A histidine, contacted by both a phenylalanine and a proline of the starting nanobody, marked a largely helical site on the bacterial killer suppression protein HigA. Every structure and outcome described here was predicted by a model, and none was tested at the bench.

Target sequence: MAVELTFKTKKLEKCASNFRRCQREMGLVRAQRFHRRLSDLFHASSLDDLQHLPGHFHELVGTRKGQWSCDLDQPYRLIFEPIDSAGRPIIVVVEIVDYH

Starting nanobody (VHH): QVQLQESGGGLVQAGDSLRLSCAASGRTSDVFHMGWFRQAPGKEREFVAGINVIVGTTHYADFVKGRFTISRDNVKNTVYLQMNSLKPEDTAVYYCAASLSPDDYWEPEDFDYWGQGTQVTVSS

Residues are numbered sequentially along each chain, not by an antibody scheme. All changes were made in the binder, and each design was built from and compared with the reference, the best design up to that point.

## Design 1: N52F+P102V

N52 in CDR2 only grazed target A16, while P102 in CDR3 rested against target F19 and the histidine, H35. Binding was evaluated for N52F+P102V, which was predicted to hurt it badly. The binder could no longer be placed reliably on the target. Added bulk at 52 or loss of the rigid proline ring may have been responsible, and neither change was kept.

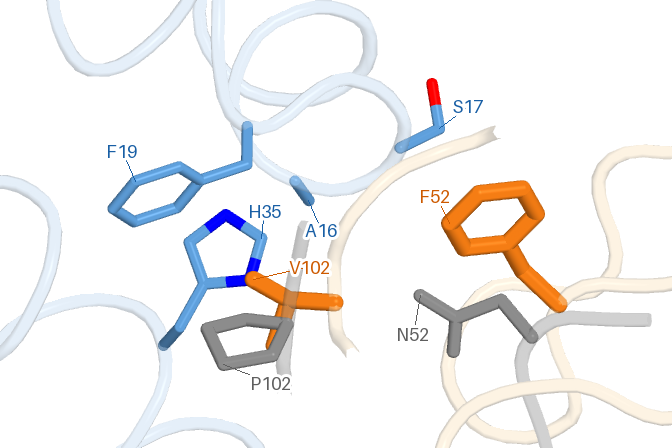
N52F+P102V with target A16, S17, F19 and H35, showing old side chains in gray, new ones in orange and target residues in blue. These views use one predicted model apiece and draw its polar contacts as dashes; only those that persist from model to model count as bonds in the text.

## Design 2: T57A

T57 in CDR2 formed a hydrogen bond with target S17. After T57A, the binder was expected to hold the target more tightly than the reference did. Alanine, which has no hydroxyl, simply lay against S17. The hydrogen bond was apparently dispensable, perhaps because a smaller side chain fitted more easily beside this helix. T57A was carried forward.

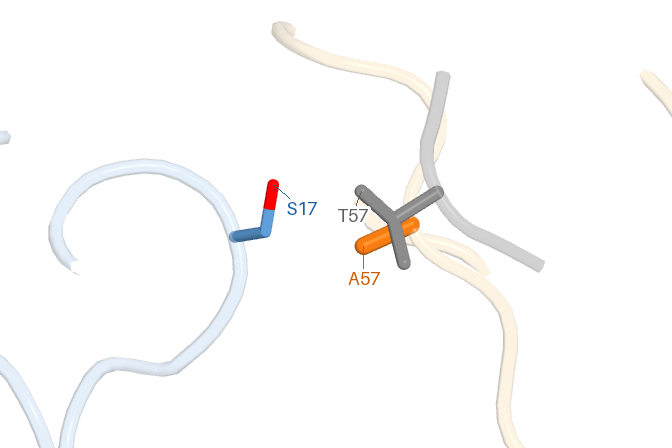
T57A beside target S17.

## Design 3: S29Q+D104A

S29 in CDR1 touched target H43 and made a backbone hydrogen bond to target S39. D104 in CDR3 leaned on target F19 and hydrogen-bonded to its backbone. S29Q+D104A was worth a look, because it improved predicted binding.

Q29 kept only the H43 contact. A104 made a backbone hydrogen bond to target R20, and binder D103 also came to lie against that arginine. Removing one of two adjacent negative charges may have let CDR3 settle better, although the two changes were not tried separately. Both joined T57A in the reference.

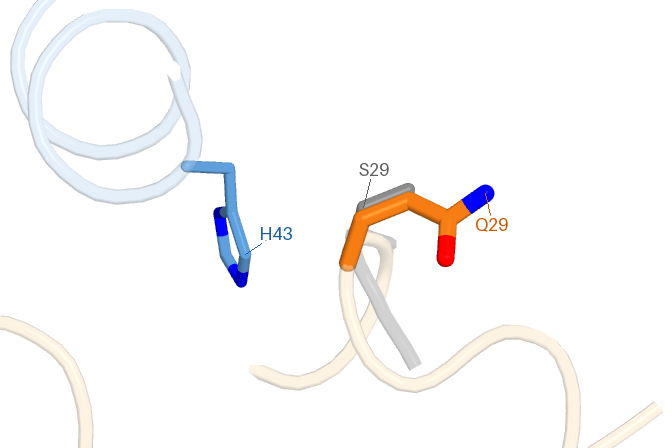
S29Q beside target H43.

## Design 4: F32Y

F32 in CDR1 lay across target H35, R36 and S39, on one face of a helix. It would seem that F32Y left predicted affinity far lower. No dependable bound structure emerged. Tyrosine adds a hydroxyl that needs room and a polar partner, which the interface may not have offered with the loops arranged as they were. F32 stayed.

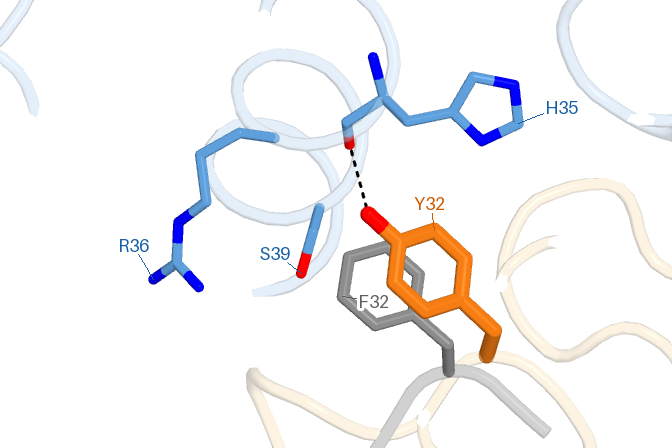
F32Y with target H35, R36 and S39.

## Design 5: D30S+L100V

Neither D30 in CDR1 nor L100 in CDR3 had a persistent contact with the target. When binding was computed for D30S+L100V, the pair helped.

S30 still made no lasting contact and V100 only brushed target R36, but other contacts shifted. Binder P102 left target F19 and gained target Q32 and R36, while binder D103 left target R20 and hydrogen-bonded to Q32. Framework residue N74 lost its contact with target F42. The benefit was probably indirect, through a reseating of CDR3, and could not be assigned to either change alone. Both were carried forward.

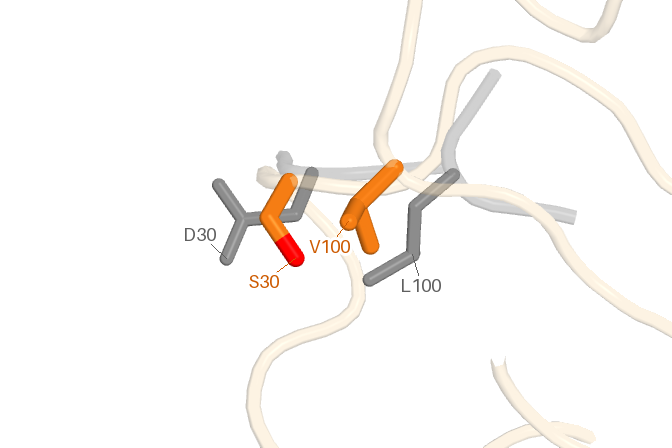
D30S+L100V, with no target residue near enough to be drawn.

## Design 6: F32G+I54V

F32 still covered target H35, R36 and S39, and I54 in CDR2 nestled against target L38, S39 and F42. After F32G+I54V, the modelled binder held on far more loosely than the reference, and its position became uncertain. Deleting a ring and shortening an aliphatic side chain both remove nonpolar surface, which plausibly left this helix poorly covered. The reference was unchanged.

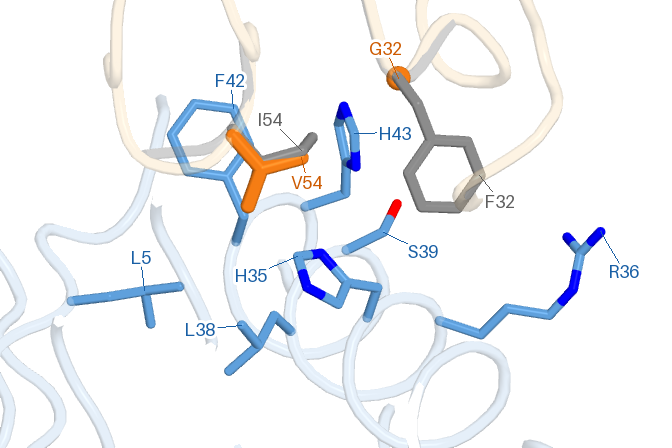
F32G+I54V laid onto the reference pose, with target L5, H35, R36, L38, S39, F42 and H43.

## Design 7: F32Y+G56A

G56 in CDR2 had no consistent target contact, whereas F32 met target H35, R36 and S39. F32Y+G56A merited a look, because it severely impaired predicted binding. There was no trustworthy complex to inspect. Alanine can strain a turn that relies on glycine, but F32Y alone had already been costly in an earlier reference, so the effect of G56A remained unknown. Neither was kept.

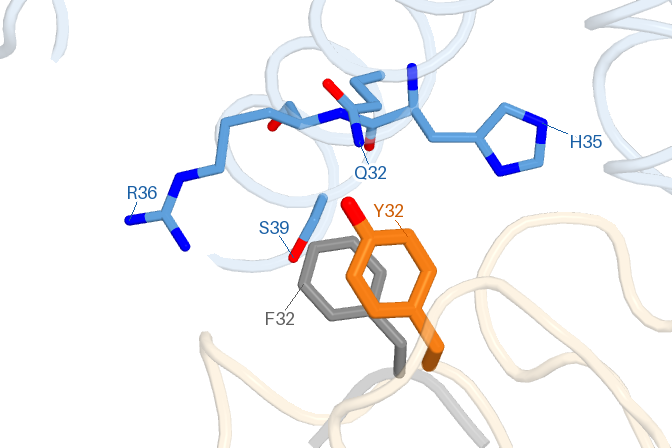
F32Y with target Q32, H35, R36 and S39.

## Design 8: F32Y+Y105S

Y105 in CDR3 rested on target F19 and R20 and hydrogen-bonded to target Q23, while F32 sat on target H35, R36 and S39. F32Y+Y105S appeared to leave predicted affinity about where it was.

Y32 touched H35 and S39 but not R36, and S105 had no stable partner. The shifts of design 5 were reversed: binder P102 returned to target F19, D103 to target R20 and N74 to target F42, while P102 lost Q32 and R36 and D103 lost its hydrogen bond to Q32. Removing the large side chain at 105 may have freed the binder to sit in a way that accommodated Y32. With no gain, the reference stood.

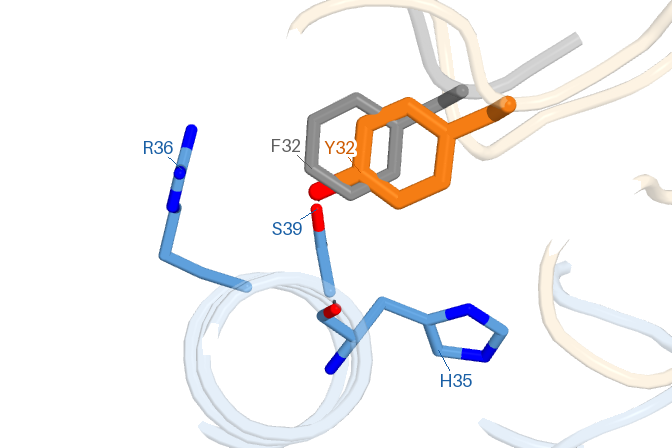
F32Y beside target H35, R36 and S39.

## Design 9: F32G+D103G

D103 in CDR3 contacted target F19 and Q32, with a hydrogen bond to the latter, and F32 lay on target H35, R36 and S39. Binding was modelled for F32G+D103G, which hurt it greatly. No clear binding arrangement was found. The glycines removed contacting side chains from two loops and probably made both more flexible, though the share of each was unresolved. The pair was dropped.

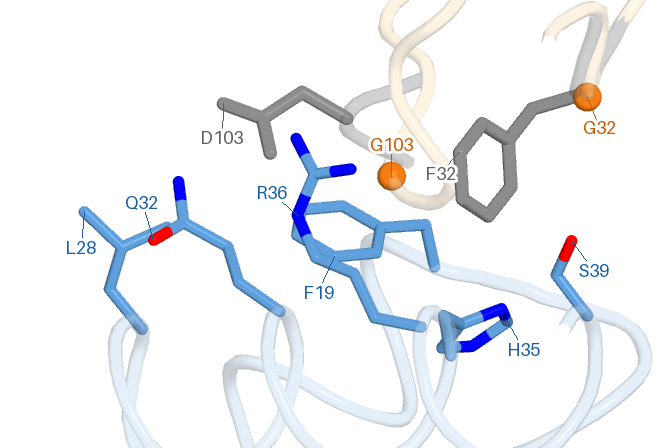
F32G+D103G laid onto the reference pose, with target F19, L28, Q32, H35, R36 and S39.

## Design 10: I54L+P102G

I54 sat against target L38, S39 and F42, and P102 against target Q32, H35 and R36. After I54L+P102G, the predicted grip was much looser than that of the reference, and new contacts could not be assigned. Leucine matches isoleucine in size but branches differently, while glycine gives up both the contact surface and the backbone restraint of proline. Either could have spoiled the fit, and neither was retained.

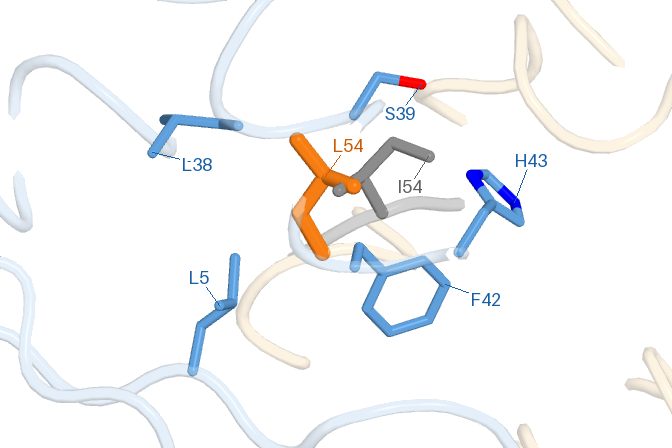
I54L with target L5, L38, S39, F42 and H43.

## Design 11: I54R+V55I

In CDR2, I54 faced target L38, S39 and F42, and its neighbour V55 touched target A16. I54R+V55I deserved attention, because it sharply impaired computed binding. The complex was too uncertain to interpret. A long, charged arginine was probably a poor match for a mostly hydrophobic patch, although the extra carbon at 55 may also have crowded A16. The reference stayed as it was.

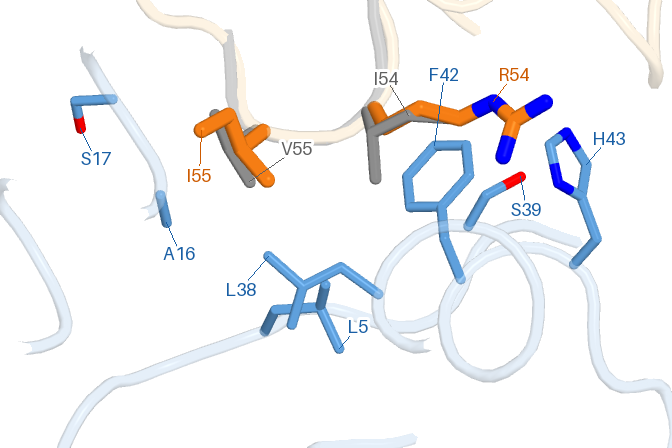
I54R+V55I laid onto the reference pose, with target L5, A16, S17, L38, S39, F42 and H43.

## Design 12: F32Y

F32, in contact with target H35, R36 and S39, was again changed alone, now in a reference carrying D30S+L100V. It would seem that F32Y left expected affinity much lower, with no reliable placement of the binder. Comparison with design 8 suggested that Y105S was what had made the tyrosine tolerable there. Phenylalanine was kept.

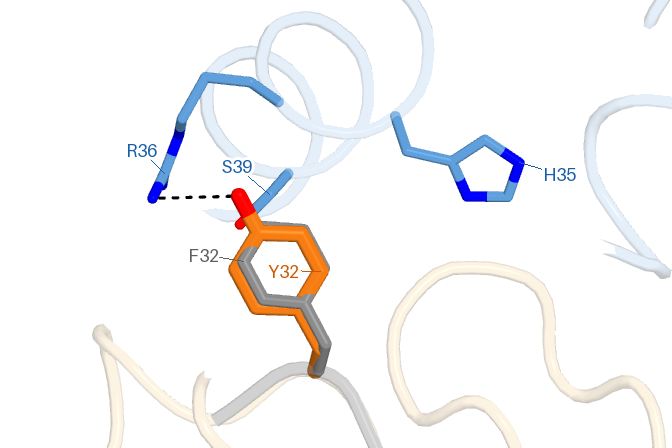
F32Y alongside target H35, R36 and S39.

## Design 13: I54Y+Y105L

I54 contacted target L38, S39 and F42, while Y105 engaged target F19, R20 and Q23. Binding was evaluated for I54Y+Y105L, and the prediction was a heavy loss. The binder had no well-defined position. Leucine cannot supply the hydrogen bond to Q23, but Y105 had been replaced without net loss in design 8, so suspicion fell more on the bulky ring at 54. Both changes were discarded.

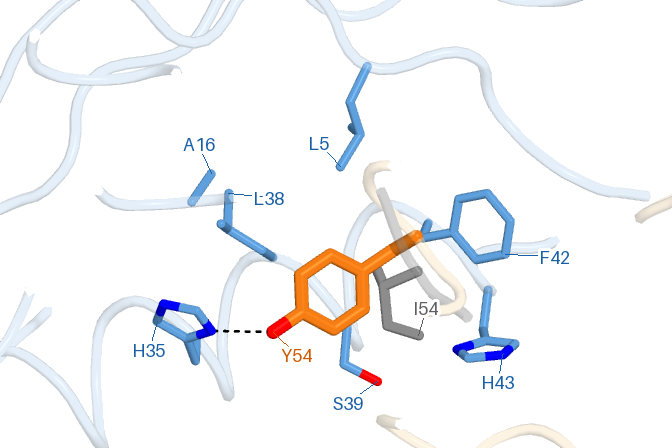
I54Y with target L5, A16, H35, L38, S39, F42 and H43.

## Design 14: N52G

N52 made only glancing contact with target A16 and H35. After N52G, the binder was predicted to hold on far more loosely than the reference. No convincing complex was obtained, and such light contacts did not explain so large a loss. The asparagine may have supported the CDR2 shape that presents I54 and V55 to the target. N52 was retained.

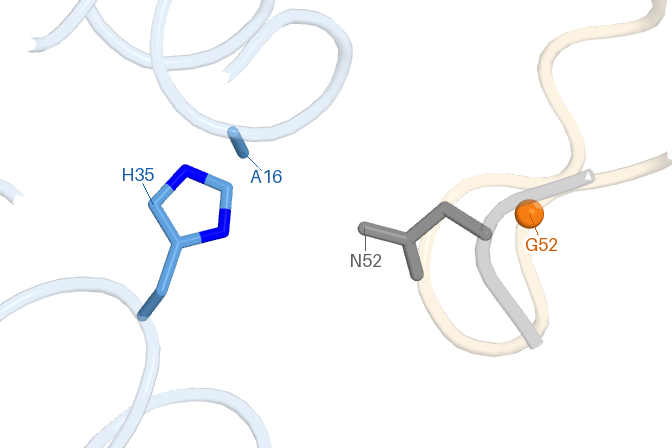
N52G with target A16 and H35.

## Design 15: N52E+P102R

N52 skimmed target A16 and H35, and P102 rested on target Q32, H35 and R36. N52E+P102R was worth examining, because it greatly impaired modelled binding. The bound arrangement was left in doubt. Arginine at 102 would bring bulk and positive charge close to target R36, and glutamate may have failed to fill a structural role of N52. Neither change was adopted.

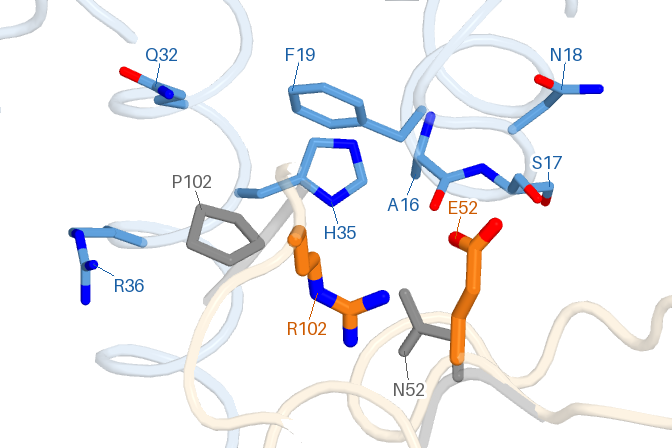
N52E+P102R laid onto the reference pose, with target A16, S17, N18, F19, Q32, H35 and R36.

## Design 16: I54Y+A57Q

I54 lay against target L38, S39 and F42, and A57 against target S17. I54Y+A57Q appeared to leave computed affinity far lower. No contacts could be read with confidence. Both changes enlarged side chains that already touched the target, so crowding was a reasonable guess, though neither was tried alone. The reference was unchanged.

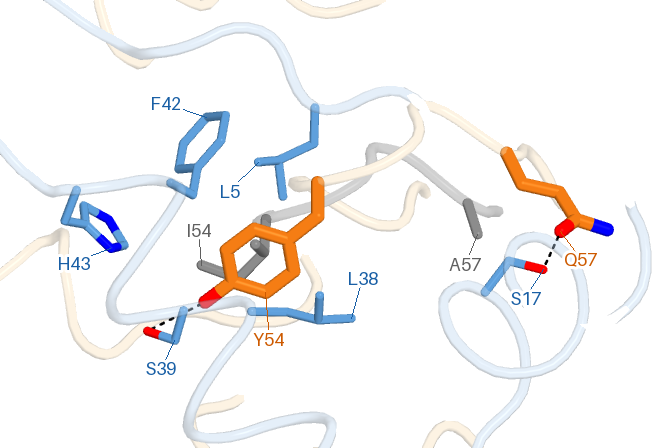
I54Y+A57Q with target L5, S17, L38, S39, F42 and H43.

## The resulting binder

Design 5 was the best overall. It carried S29Q+D30S+T57A+L100V+D104A, had a confidently modelled interface and was predicted to bind far better than the starting nanobody.

Final sequence: QVQLQESGGGLVQAGDSLRLSCAASGRTQSVFHMGWFRQAPGKEREFVAGINVIVGATHYADFVKGRFTISRDNVKNTVYLQMNSLKPEDTAVYYCAASVSPDAYWEPEDFDYWGQGTQVTVSS

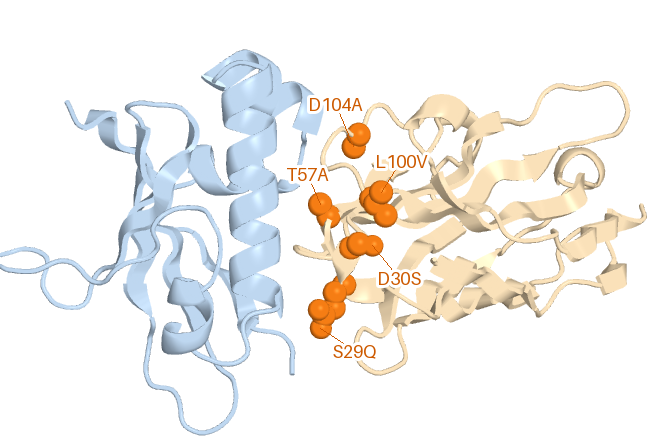
The whole final complex, with the target in pale blue, the binder in pale orange and side chains that differ from the start as orange spheres.

The predictions favored a nonpolar core of binder residues along the target helix: F32 on H35, R36 and S39, I54 on L38, S39 and F42, and P102 on Q32, H35 and R36. The evidence for I54 and P102 came only from paired changes. Around this core, binder V55 and A57 offered small nonpolar groups to target A16 and S17, and binder Q29 met target H43. Binder D103 and Y105 both touched target F19 and supplied hydrogen bonds to target Q32 and Q23, respectively.

Predicted gains came from changes outside the core, mostly to smaller side chains and including the removal of the aspartates at 30 and 104. The predictions favored keeping asparagine at binder position 52 despite its slight contact. They disfavored designs that put glycine in place of a contacting side chain, replaced P102, or altered the size, branching or charge of I54. Tyrosine at 32 was tolerated only together with Y105S, and even then brought no predicted gain.